Q: The target is a class I SAM-dependent methyltransferase from Psychrosphaera, possibly just one domain of it.

Target: MSDSWDDYADGWDDNKDVQKYAQLAFNSLIQKVNCKGLNVLDFGCGTGLLTEKLSTVCNQIVAIDPSVKMAEILSQKHLTNVKVVADYLTPESIQQHVELQQSFDLIVASSVCSFLPNYPKSLSLLTSLLAPNGHWVQWDWAAKNEGDFGLTKQSIEQALIISGLNKRALDVNFSMKAKEEVMDVYIAHGIKPA

Starting antibody Fv: VH: QVQLVESGGGLVKPGGSLRLSCVSSGFISRRDSMSWVRQAPGGGLEWVANIELALDEKYYVDSVKGRFTSSRDNTKNSLFLQLNSLRAEDTGIYYCTRYGGSKNNWGQGTLVTVSS VL: DVVLTQSPLSLPVILGQPASISCRSSQSLSIPFFKDYLNWFQQRPGQSPRRLIYKTDNRASGVPERFSGSGSGTDFTLEISRVEAEDVGIYYCMQTFRYPYTFGQGTKVEIK

Predicted complex (target, then binder):
Amino acid sequence: MSDSWDDYADGWDDNKDVQKYAQLAFNSLIQKVNCKGLNVLDFGCGTGLLTEKLSTVCNQIVAIDPSVKMAEILSQKHLTNVKVVADYLTPESIQQHVELQQSFDLIVASSVCSFLPNYPKSLSLLTSLLAPNGHWVQWDWAAKNEGDFGLTKQSIEQALIISGLNKRALDVNFSMKAKEEVMDVYIAHGIKPA
Amino acid sequence: QVQLVESGGGLVKPGGSLRLSCVSSGFISRRDSMSWVRQAPGGGLEWVANIELALDEKYYVDSVKGRFTSSRDNTKNSLFLQLNSLRAEDTGIYYCTRYGGSKNNWGQGTLVTVSS
Amino acid sequence: DVVLTQSPLSLPVILGQPASISCRSSQSLSIPFFKDYLNWFQQRPGQSPRRLIYKTDNRASGVPERFSGSGSGTDFTLEISRVEAEDVGIYYCMQTFRYPYTFGQGTKVEIK
């Protein structure tokens, strides 16, 4: 998909549905992972609605998003344990940003992976940034059929396998009204081997 | 303002090859994508290929997969489309276009004619 | 692949009158929380295409206010509120929702 997230930055935080999504994602995360003391990468953080919630329970957070305007909005929230990177995640950008030159205990991606041009390739790169026994957690709209927006369970399972992550869970996490229909959101939880 | 100029079109026999170039006169963000779009004589527009610049991801319409290859040269601010194993149905004007959110630019096109 | 079907394919118009072009998608172009990824292009005789509308209803820079877009999901419309002589040409809808990107067949607009 060709899109500029900058166009959505203004007013994003005021959208009640986006707020609800972030709260539901956070609630399910803290039930699956003890976040206290963890160093976290928030991949595709946007304006940081999930980042804000993580900042209250995690040690340090690196939040990355290619949208300069969304990253700026997050930076202006002045969260003391959050470092913001306005870039794509690539081998090159990892070398350019010291914040990315570490192993993370937890990587989260809230409604991001269905927008990636090559989801398995991106997940493999993200997995290289996980510490051994580190946690990967993603939330994505459930595609009912190939061709619908979102991700299928099969595509998520294949990406976890390609990336070398052990699947801990893959389930419908919650449902929300989106446009004119009720849509399911998958949660996928993977663990990097020791 | 960005201007795109295509070149490299011409007359070629079926099975032949051509290399199309697209040169940009200004800055193209890594956050943008570049596409090739073609138009058969008297016909509509057909998207042919795309490259996502930041991620170096390339996409092609099925009818050209394995025959056409997109590439770029950042030192010359240039995008290329290698056309191999050309067929009569590949005949048309080939446009280079840039898509970057609210920004969209098109070149003037370069004519490819595949005829025996 | 996403198929876009335009209607009508030929549209004779009267100067100063409104005109409307429909575009129907074989799949929904909607993404939760975002505008639909449907664009409109104009190609005047002998010229390269230029974008009129992006993301359903956003007018591109330099495009006259008489052009507007609307719709959602699978049904989209381009409207010209008062047709001018310079509006002659072929109009295409295009989706950038999913690869391969696809165009409609085009609507030829000409003055009666």
């Amino acid at each position: 998909m060709s899109d500029s997230w900058d166009d959505y930055a203004d007013g994003w935080d005021d959208n009640k549905d986006v707020q609800k999504y972030a709260q539901l994602a956070f609630n399910s995360l803290i039930q699956k992972v003890n976040c206290k003391g963890l160093n976290v990468l928030d991949f595709g953080c946007g304006t940081g609605l999930l980042t804000e919630k993580l900042s209250t329970v995690c040690n340090q957070i690196v939040a990355i998003d290619p949208s300069v305007k969304m990253a700026e909005i997050l930076s202006q929230k002045h969260l003391t344990n959050v470092k913001v990177v306005a870039d794509y995640l690539t081998p090159e950008s990892i070398q350019q940003h010291v914040e990315l030159q570490q192993s993370f205990d937890l990587i989260v991606a809230s409604s991001v992976c269905s927008f990636l041009p090559n989801y398995p390739k991106s997940l493999s790169l993200l997995t290289s940034l996980l510490a051994p026994n580190g946690h990967w957690v993603q939330w994505d709209w459930a595609a009912k059929n190939e061709g619908d927006f979102g991700l299928t369970k099969q595509s998520i399972e294949q990406a976890l396998i390609i990336s070398g992550l052990n699947k801990r869970a893959l389930d419908v996490n919650f449902s929300m009204k989106a446009k004119e229909e009720v849509m399911d959101v998958y949660i996928a939880h993977g663990i990097k081997p020791a | 303002q960005v201007q795109l100029v295509e070149s490299g079109g011409g007359l070629v026999k079926p099975g032949g090859s051509l290399r199309l170039s697209c040169v940009s006169s200004g800055f193209i963000s890594r956050r943008d994508s570049m596409s090739w779009v073609r138009q058969a004589p008297g016909g509509g527009l057909e998207w042919v290929a795309n490259i996502e610049l930041a991620l170096d991801e390339k996409y092609y319409v099925d009818s050209v997969k394995g025959r056409f290859t997109s590439s770029r040269d950042n030192t010359k601010n240039s995008l290329f489309l290698q056309l191999n194993s050309l067929r009569a149905e590949d005949t048309g004007i080939y446009y280079c276009t840039r898509y970057g959110g609210s920004k969209n630019n098109w070149g003037q096109g370069t004519l490819v004619t595949v005829s025996s | 692949d996403v198929v876009l079907t335009q209607s009508p394919l030929s549209l004779p118009v009267i100067l100063g009158q409104p005109a409307s072009i429909s575009c129907r998608s074989s799949q929904s172009l909607s993404i939760p929380f975002f505008k639909d990824y449907l664009n409109w292009f104009q190609q005047r005789p002998g010229q390269s295409p230029r974008r009129l509308i992006y993301k359903t209803d956003n007018r591109a820079s330099g495009v006259p206010e008489r052009f507007s877009g609307s719709g959602s999901g699978t049904d989209f419309t381009l409207e010209i509120s008062r047709v001018e002589a310079e509006d002659v040409g072929i109009y295409y809808c295009m989706q950038t929702f999913r690869y391969p990107y696809t165009f409609g067949q085009g609507t030829k607009v000409e003055i009666k």

How does the antibody sit?

A: Light CDR-L1 lays I31, P32, F33 and F34 against a largely aromatic patch that includes target W5, Y8, W12, F115, W141 and F149. Heavy CDR-H1 and CDR-H2 cover target D87, Y88, P117 and K121. Numbering is sequential along each chain, and residues without a heavy or light label are the target's. All structures and effects on binding here are computed by a structure prediction model, not measured.

Q: In CDR-L3, light Y101 hydrogen-bonds to the backbone of S2. What does light Y101E do?

A: The modelled interaction gets much weaker. Glutamate still hydrogen-bonds to S2, so the contacts explain little. Its charge may sit badly near the acidic D3.

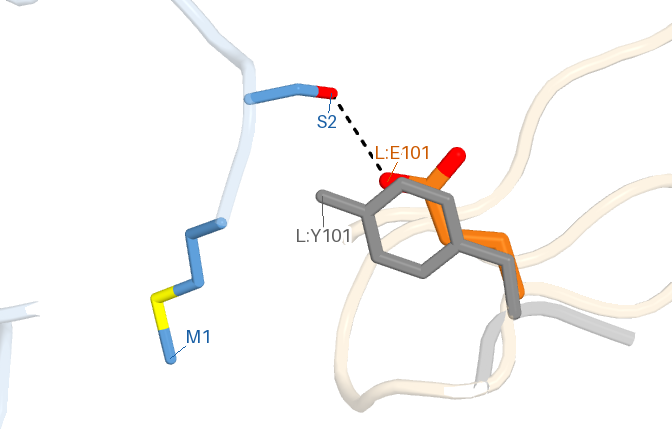
Light Y101E beside target M1 and S2, with the old side chain gray, the new one orange and target residues blue. In every panel, a dashed line is a polar contact in that particular model; the text follows the consensus of the predictions, so the two can differ.

Q: Light I31 packs against M1, F115 and F149, and light F33 against W12, D17, V18, Y21 and W141. What about light I31S+F33D?

A: This variant badly underperforms in silico, and the model cannot place it reliably. Small polar side chains probably leave the hydrophobic patch unfilled, though the two changes can't be separated.

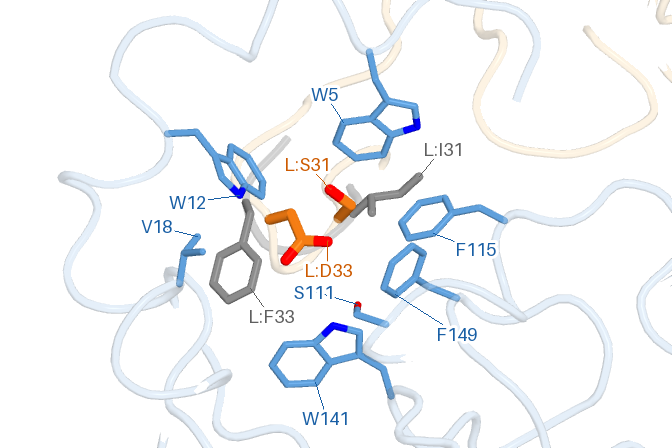
Light I31S+F33D among target W12, V18, F115, W141 and F149.

Q: Light F34 touches W5, Y8, W12 and F115, and its backbone hydrogen-bonds to K179. And light F34P?

A: It falls far below the parent in silico. Proline only grazes Y8 and W12, and both the backbone bond and light D36's salt bridge to K179 disappear, although light K35 gains packing with Y8. Proline lacks an amide hydrogen and restricts the backbone, which likely distorts the loop.

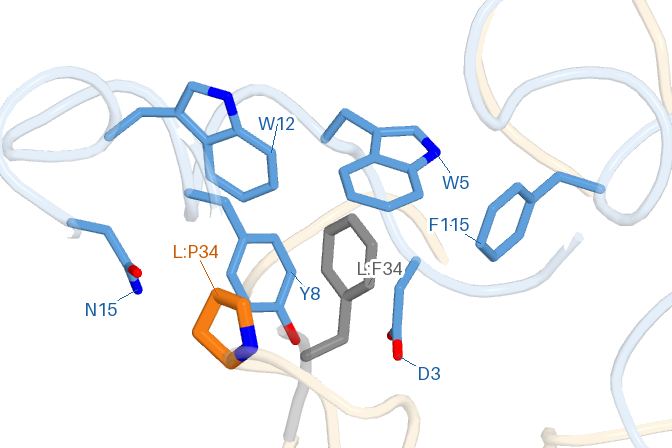
Light F34P near target W5, Y8, W12 and F115.

Q: Light Y37 rests against D3 and hydrogen-bonds to it. How does light Y37K fare?

A: The modelled interaction gets stronger, and this becomes the parent. Lysine lies against D3 without a predicted salt bridge, so the benefit may be general attraction to the acidic N-terminal region.

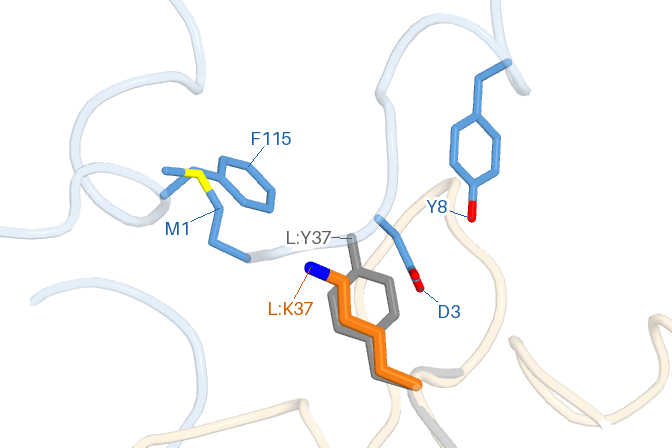
Light Y37K with target M1, D3, Y8 and F115.

Q: Light P32 nestles among W141, F149, A178 and M183. What happens with light P32I?

A: It underperforms by a wide margin in silico. Isoleucine misses F149, and backbone hydrogen bonds vanish between light I31 and K179 and between light R98 and D148. Proline's ring probably sets the loop's shape.

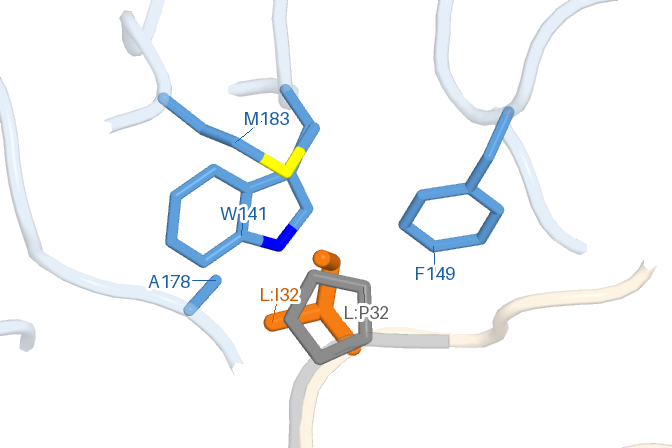
Light P32I among target W141, F149, A178 and M183.

Q: In CDR-H1, heavy R30 forms a salt bridge with D87. What about heavy R30Y?

A: The modelled interaction is essentially unchanged, so the parent stays. Tyrosine hydrogen-bonds to D87 and packs against Y88, apparently an even trade for the salt bridge.

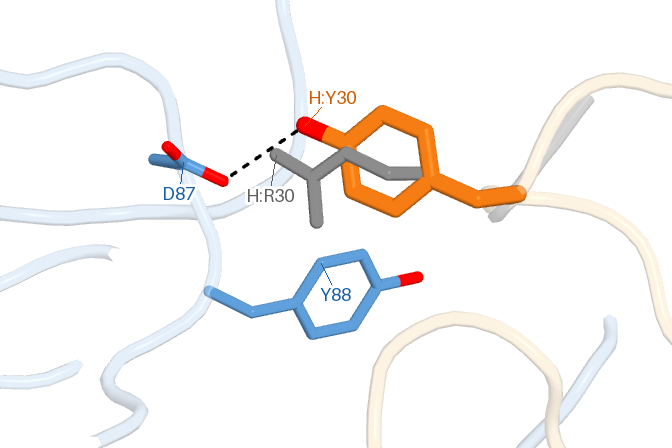
Heavy R30Y beside target D87 and Y88.

Q: Light K35 makes a backbone hydrogen bond to Y8. And light K35I?

A: The modelled interaction weakens sharply. Isoleucine touches W5 and Y8, and light S30 gains a bond to K179, but the Y8 bond goes. Light I31, P32 and F34 also lose contacts with K179, A178 and W5 respectively, suggesting that the whole loop shifts.

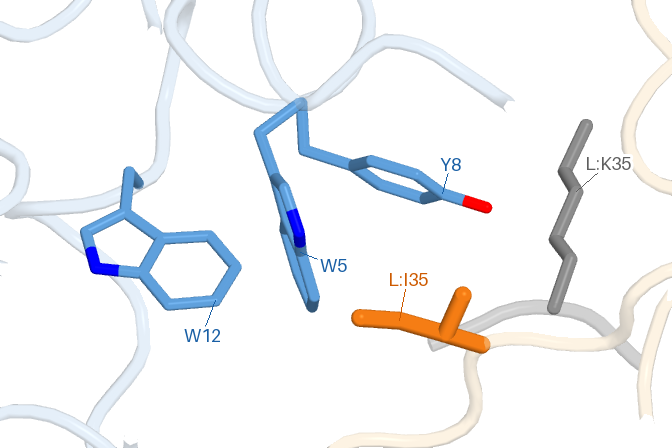
Light K35I near target W5, Y8 and W12.

Q: Heavy R31 hydrogen-bonds to the backbone of P66 and A86 and leans on Y88, while heavy Y99 in CDR-H3 just brushes S2. What does heavy R31W+Y99F do?

A: The pair does far worse than the parent in silico. Tryptophan packs against D87 and Y88 and bonds to S2 through its backbone, while phenylalanine makes no lasting contact. Losing arginine's hydrogen bonds is a plausible cause, but neither change is tested alone.

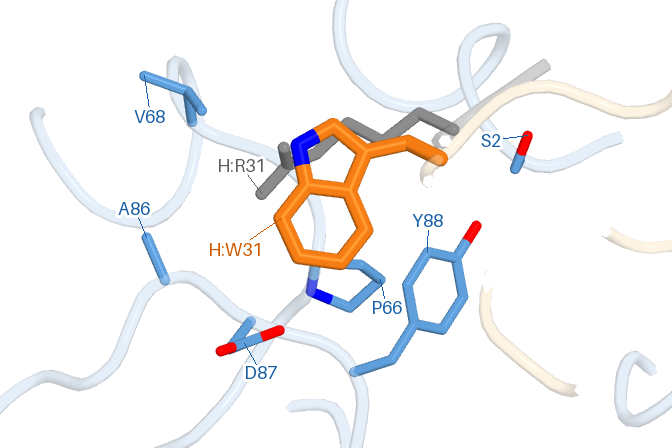
Heavy R31W with target S2, P66, A86, D87 and Y88.

Q: Heavy G100 hardly reaches S2, and light R98 lies against G147, hydrogen-bonding to the backbone there and at D148. What about heavy G100L + light R98V?

A: The variant is about level with the parent in silico and isn't kept. Neither new residue holds a contact, but light Q27 picks up a bond to the G147 backbone, which may compensate.

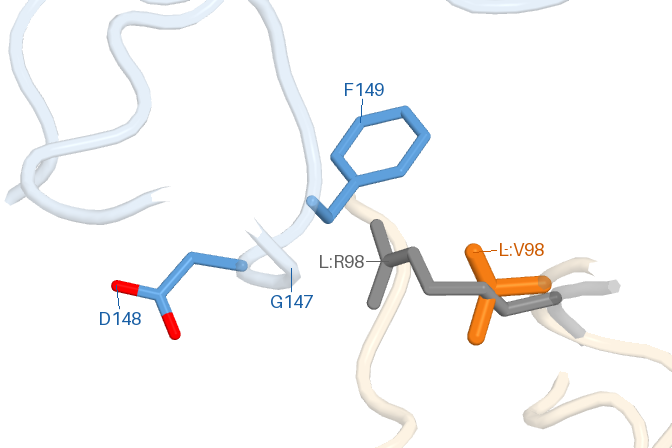
Light R98V beside target G147, D148 and F149.

Q: In the parent, light I31 contacts F115 and F149, with a backbone bond to K179. How does light I31F do?

A: The modelled interaction gets far weaker. Only the F149 contact survives, so the rigid ring probably fits poorly where the branched isoleucine sat.

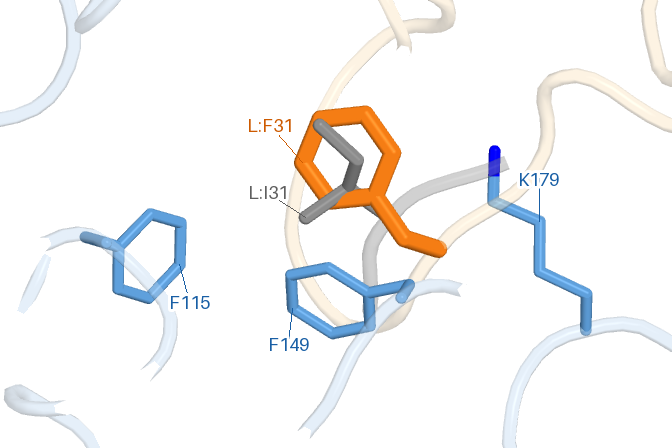
Light I31F with target F115, F149 and K179.

Q: Light F34 still sits against W5, Y8, W12 and F115, bonded to K179. What about light F34V?

A: It outperforms the parent in silico and replaces it. Valine gives up F115 but keeps the other packing and, unlike proline, the backbone bond. A compact side chain may settle more easily among these rings while preserving the loop's shape.

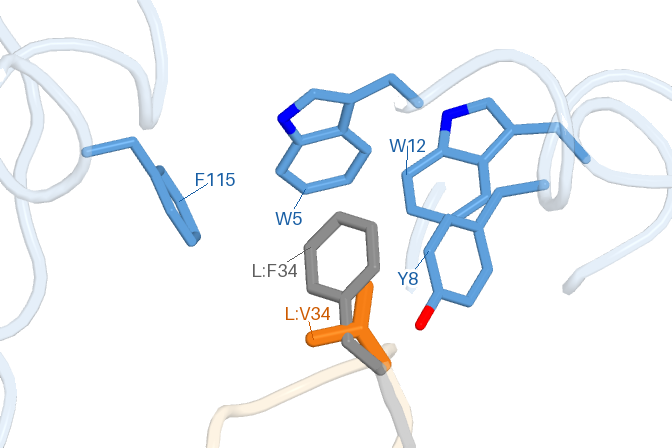
Light F34V among target W5, Y8, W12 and F115.

Q: Heavy R30 pairs with D87, and heavy L55 in CDR-H2 touches Y88 and P117. What does heavy R30Y+L55E give?

A: A stronger modelled interaction, and both changes carry forward. Tyrosine again engages D87 and Y88, while glutamate keeps leucine's packing partners. Heavy R30Y was neutral on the earlier parent, which hints at heavy L55E or the combination, but the contacts don't reveal why.

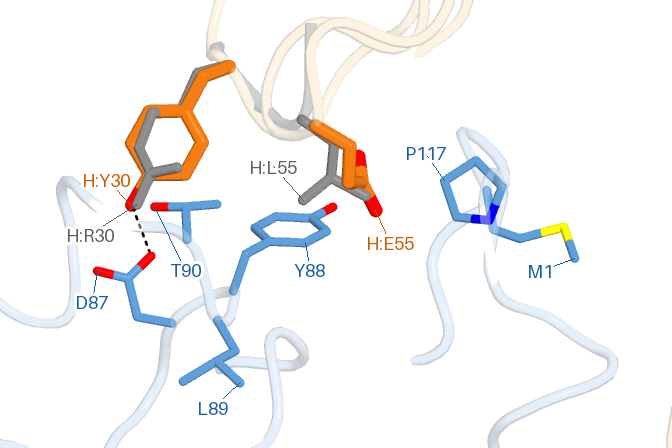
Heavy R30Y+L55E near target D87, Y88, T90 and P117.

Q: Heavy Y30 now contacts D87 and Y88. Heavy E57 lies against P117 and N118, hydrogen-bonds to N118 and forms a salt bridge with K121. And heavy Y30F+E57D?

A: The modelled interaction becomes much weaker. Phenylalanine loses hold of the target, aspartate keeps only the salt bridge, and packing is lost between heavy E55 and P117 and between light K55 and D3. The missing hydroxyl, the shorter reach or both could be responsible.

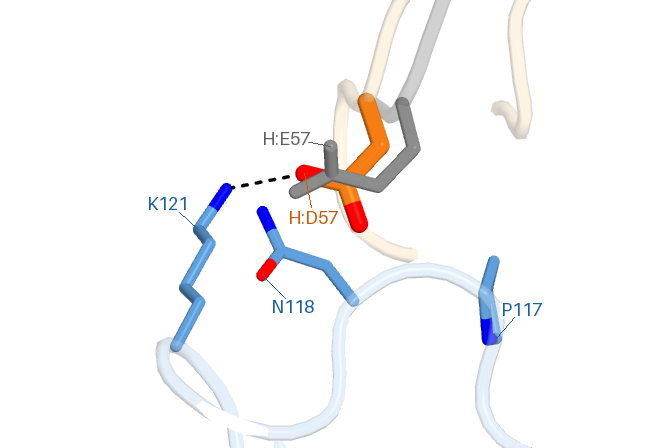
Heavy E57D beside target P117, N118 and K121.

Q: Heavy R31 still engages P66, A86 and Y88, and light I31 engages F115, F149 and K179. What about heavy R31F + light I31L?

A: The variant underperforms severely in silico, with no dependable binding geometry. Both contact regions may be disturbed, so neither change can be singled out.

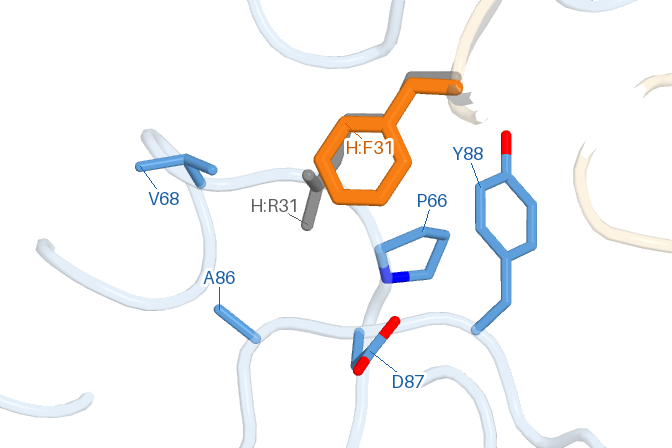
Heavy R31F near target P66, A86, D87 and Y88.

Q: Heavy D32 skims S2, and heavy A54 touches Y88. How does heavy D32G+A54V fare?

A: The modelled interaction gets weaker. Valine still meets Y88 and glycine grazes it. Light F33 gains contact with W12, but heavy Y30 loses D87 and Y88, and heavy R31 loses its A86 bond. Glycine's flexibility or valine's bulk may displace CDR-H1.

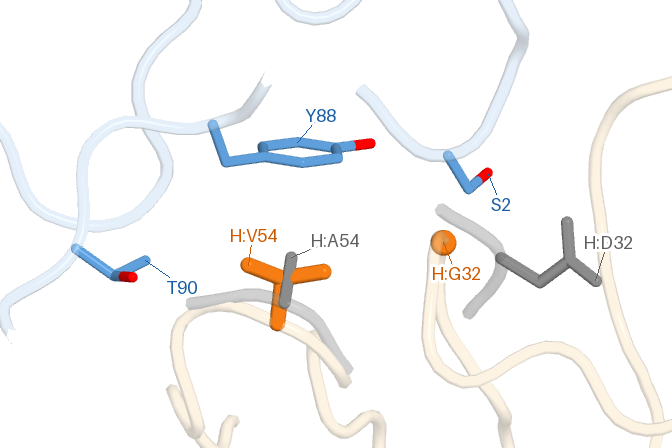
Heavy D32G+A54V with target S2, Y88 and T90.

Q: Which design is best overall?

A: The one with heavy R30Y+L55E and light F34V+Y37K. It far outperforms the start in silico, with a confidently predicted interface.

Final design: VH: QVQLVESGGGLVKPGGSLRLSCVSSGFISYRDSMSWVRQAPGGGLEWVANIELAEDEKYYVDSVKGRFTSSRDNTKNSLFLQLNSLRAEDTGIYYCTRYGGSKNNWGQGTLVTVSS VL: DVVLTQSPLSLPVILGQPASISCRSSQSLSIPFVKDKLNWFQQRPGQSPRRLIYKTDNRASGVPERFSGSGSGTDFTLEISRVEAEDVGIYYCMQTFRYPYTFGQGTKVEIK

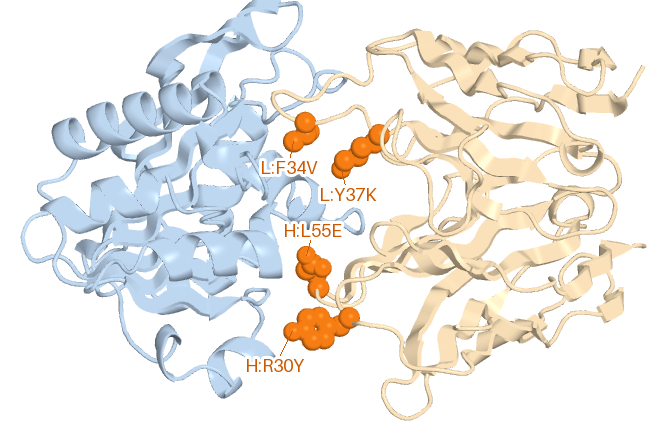
The whole final complex, with the target pale blue, the binder pale orange and side chains that differ from the start as orange spheres.

Q: What does this target want from a binder?

A: The predictions favor a closely fitted CDR-L1 on the aromatic patch: isoleucine at light 31, proline at 32, phenylalanine at 33, compact valine at 34 and lysine at 35, with backbone bonds to K179 and Y8 intact. Lysine is preferred at light 37 near D3, and tyrosine over glutamate at light 101.

On the heavy chain, they favor arginine or tyrosine at 30 for D87, arginine at 31 for the P66 and A86 backbone, and glutamates at 55 and 57 around P117. They argue against proline at light 34, a ring at light 31 and isoleucine at light 32 or 35. Less certainly, because these changes came in pairs, they disfavor polar residues at light 31 and 33, aromatics at heavy 31 and a shorter acid at heavy 57.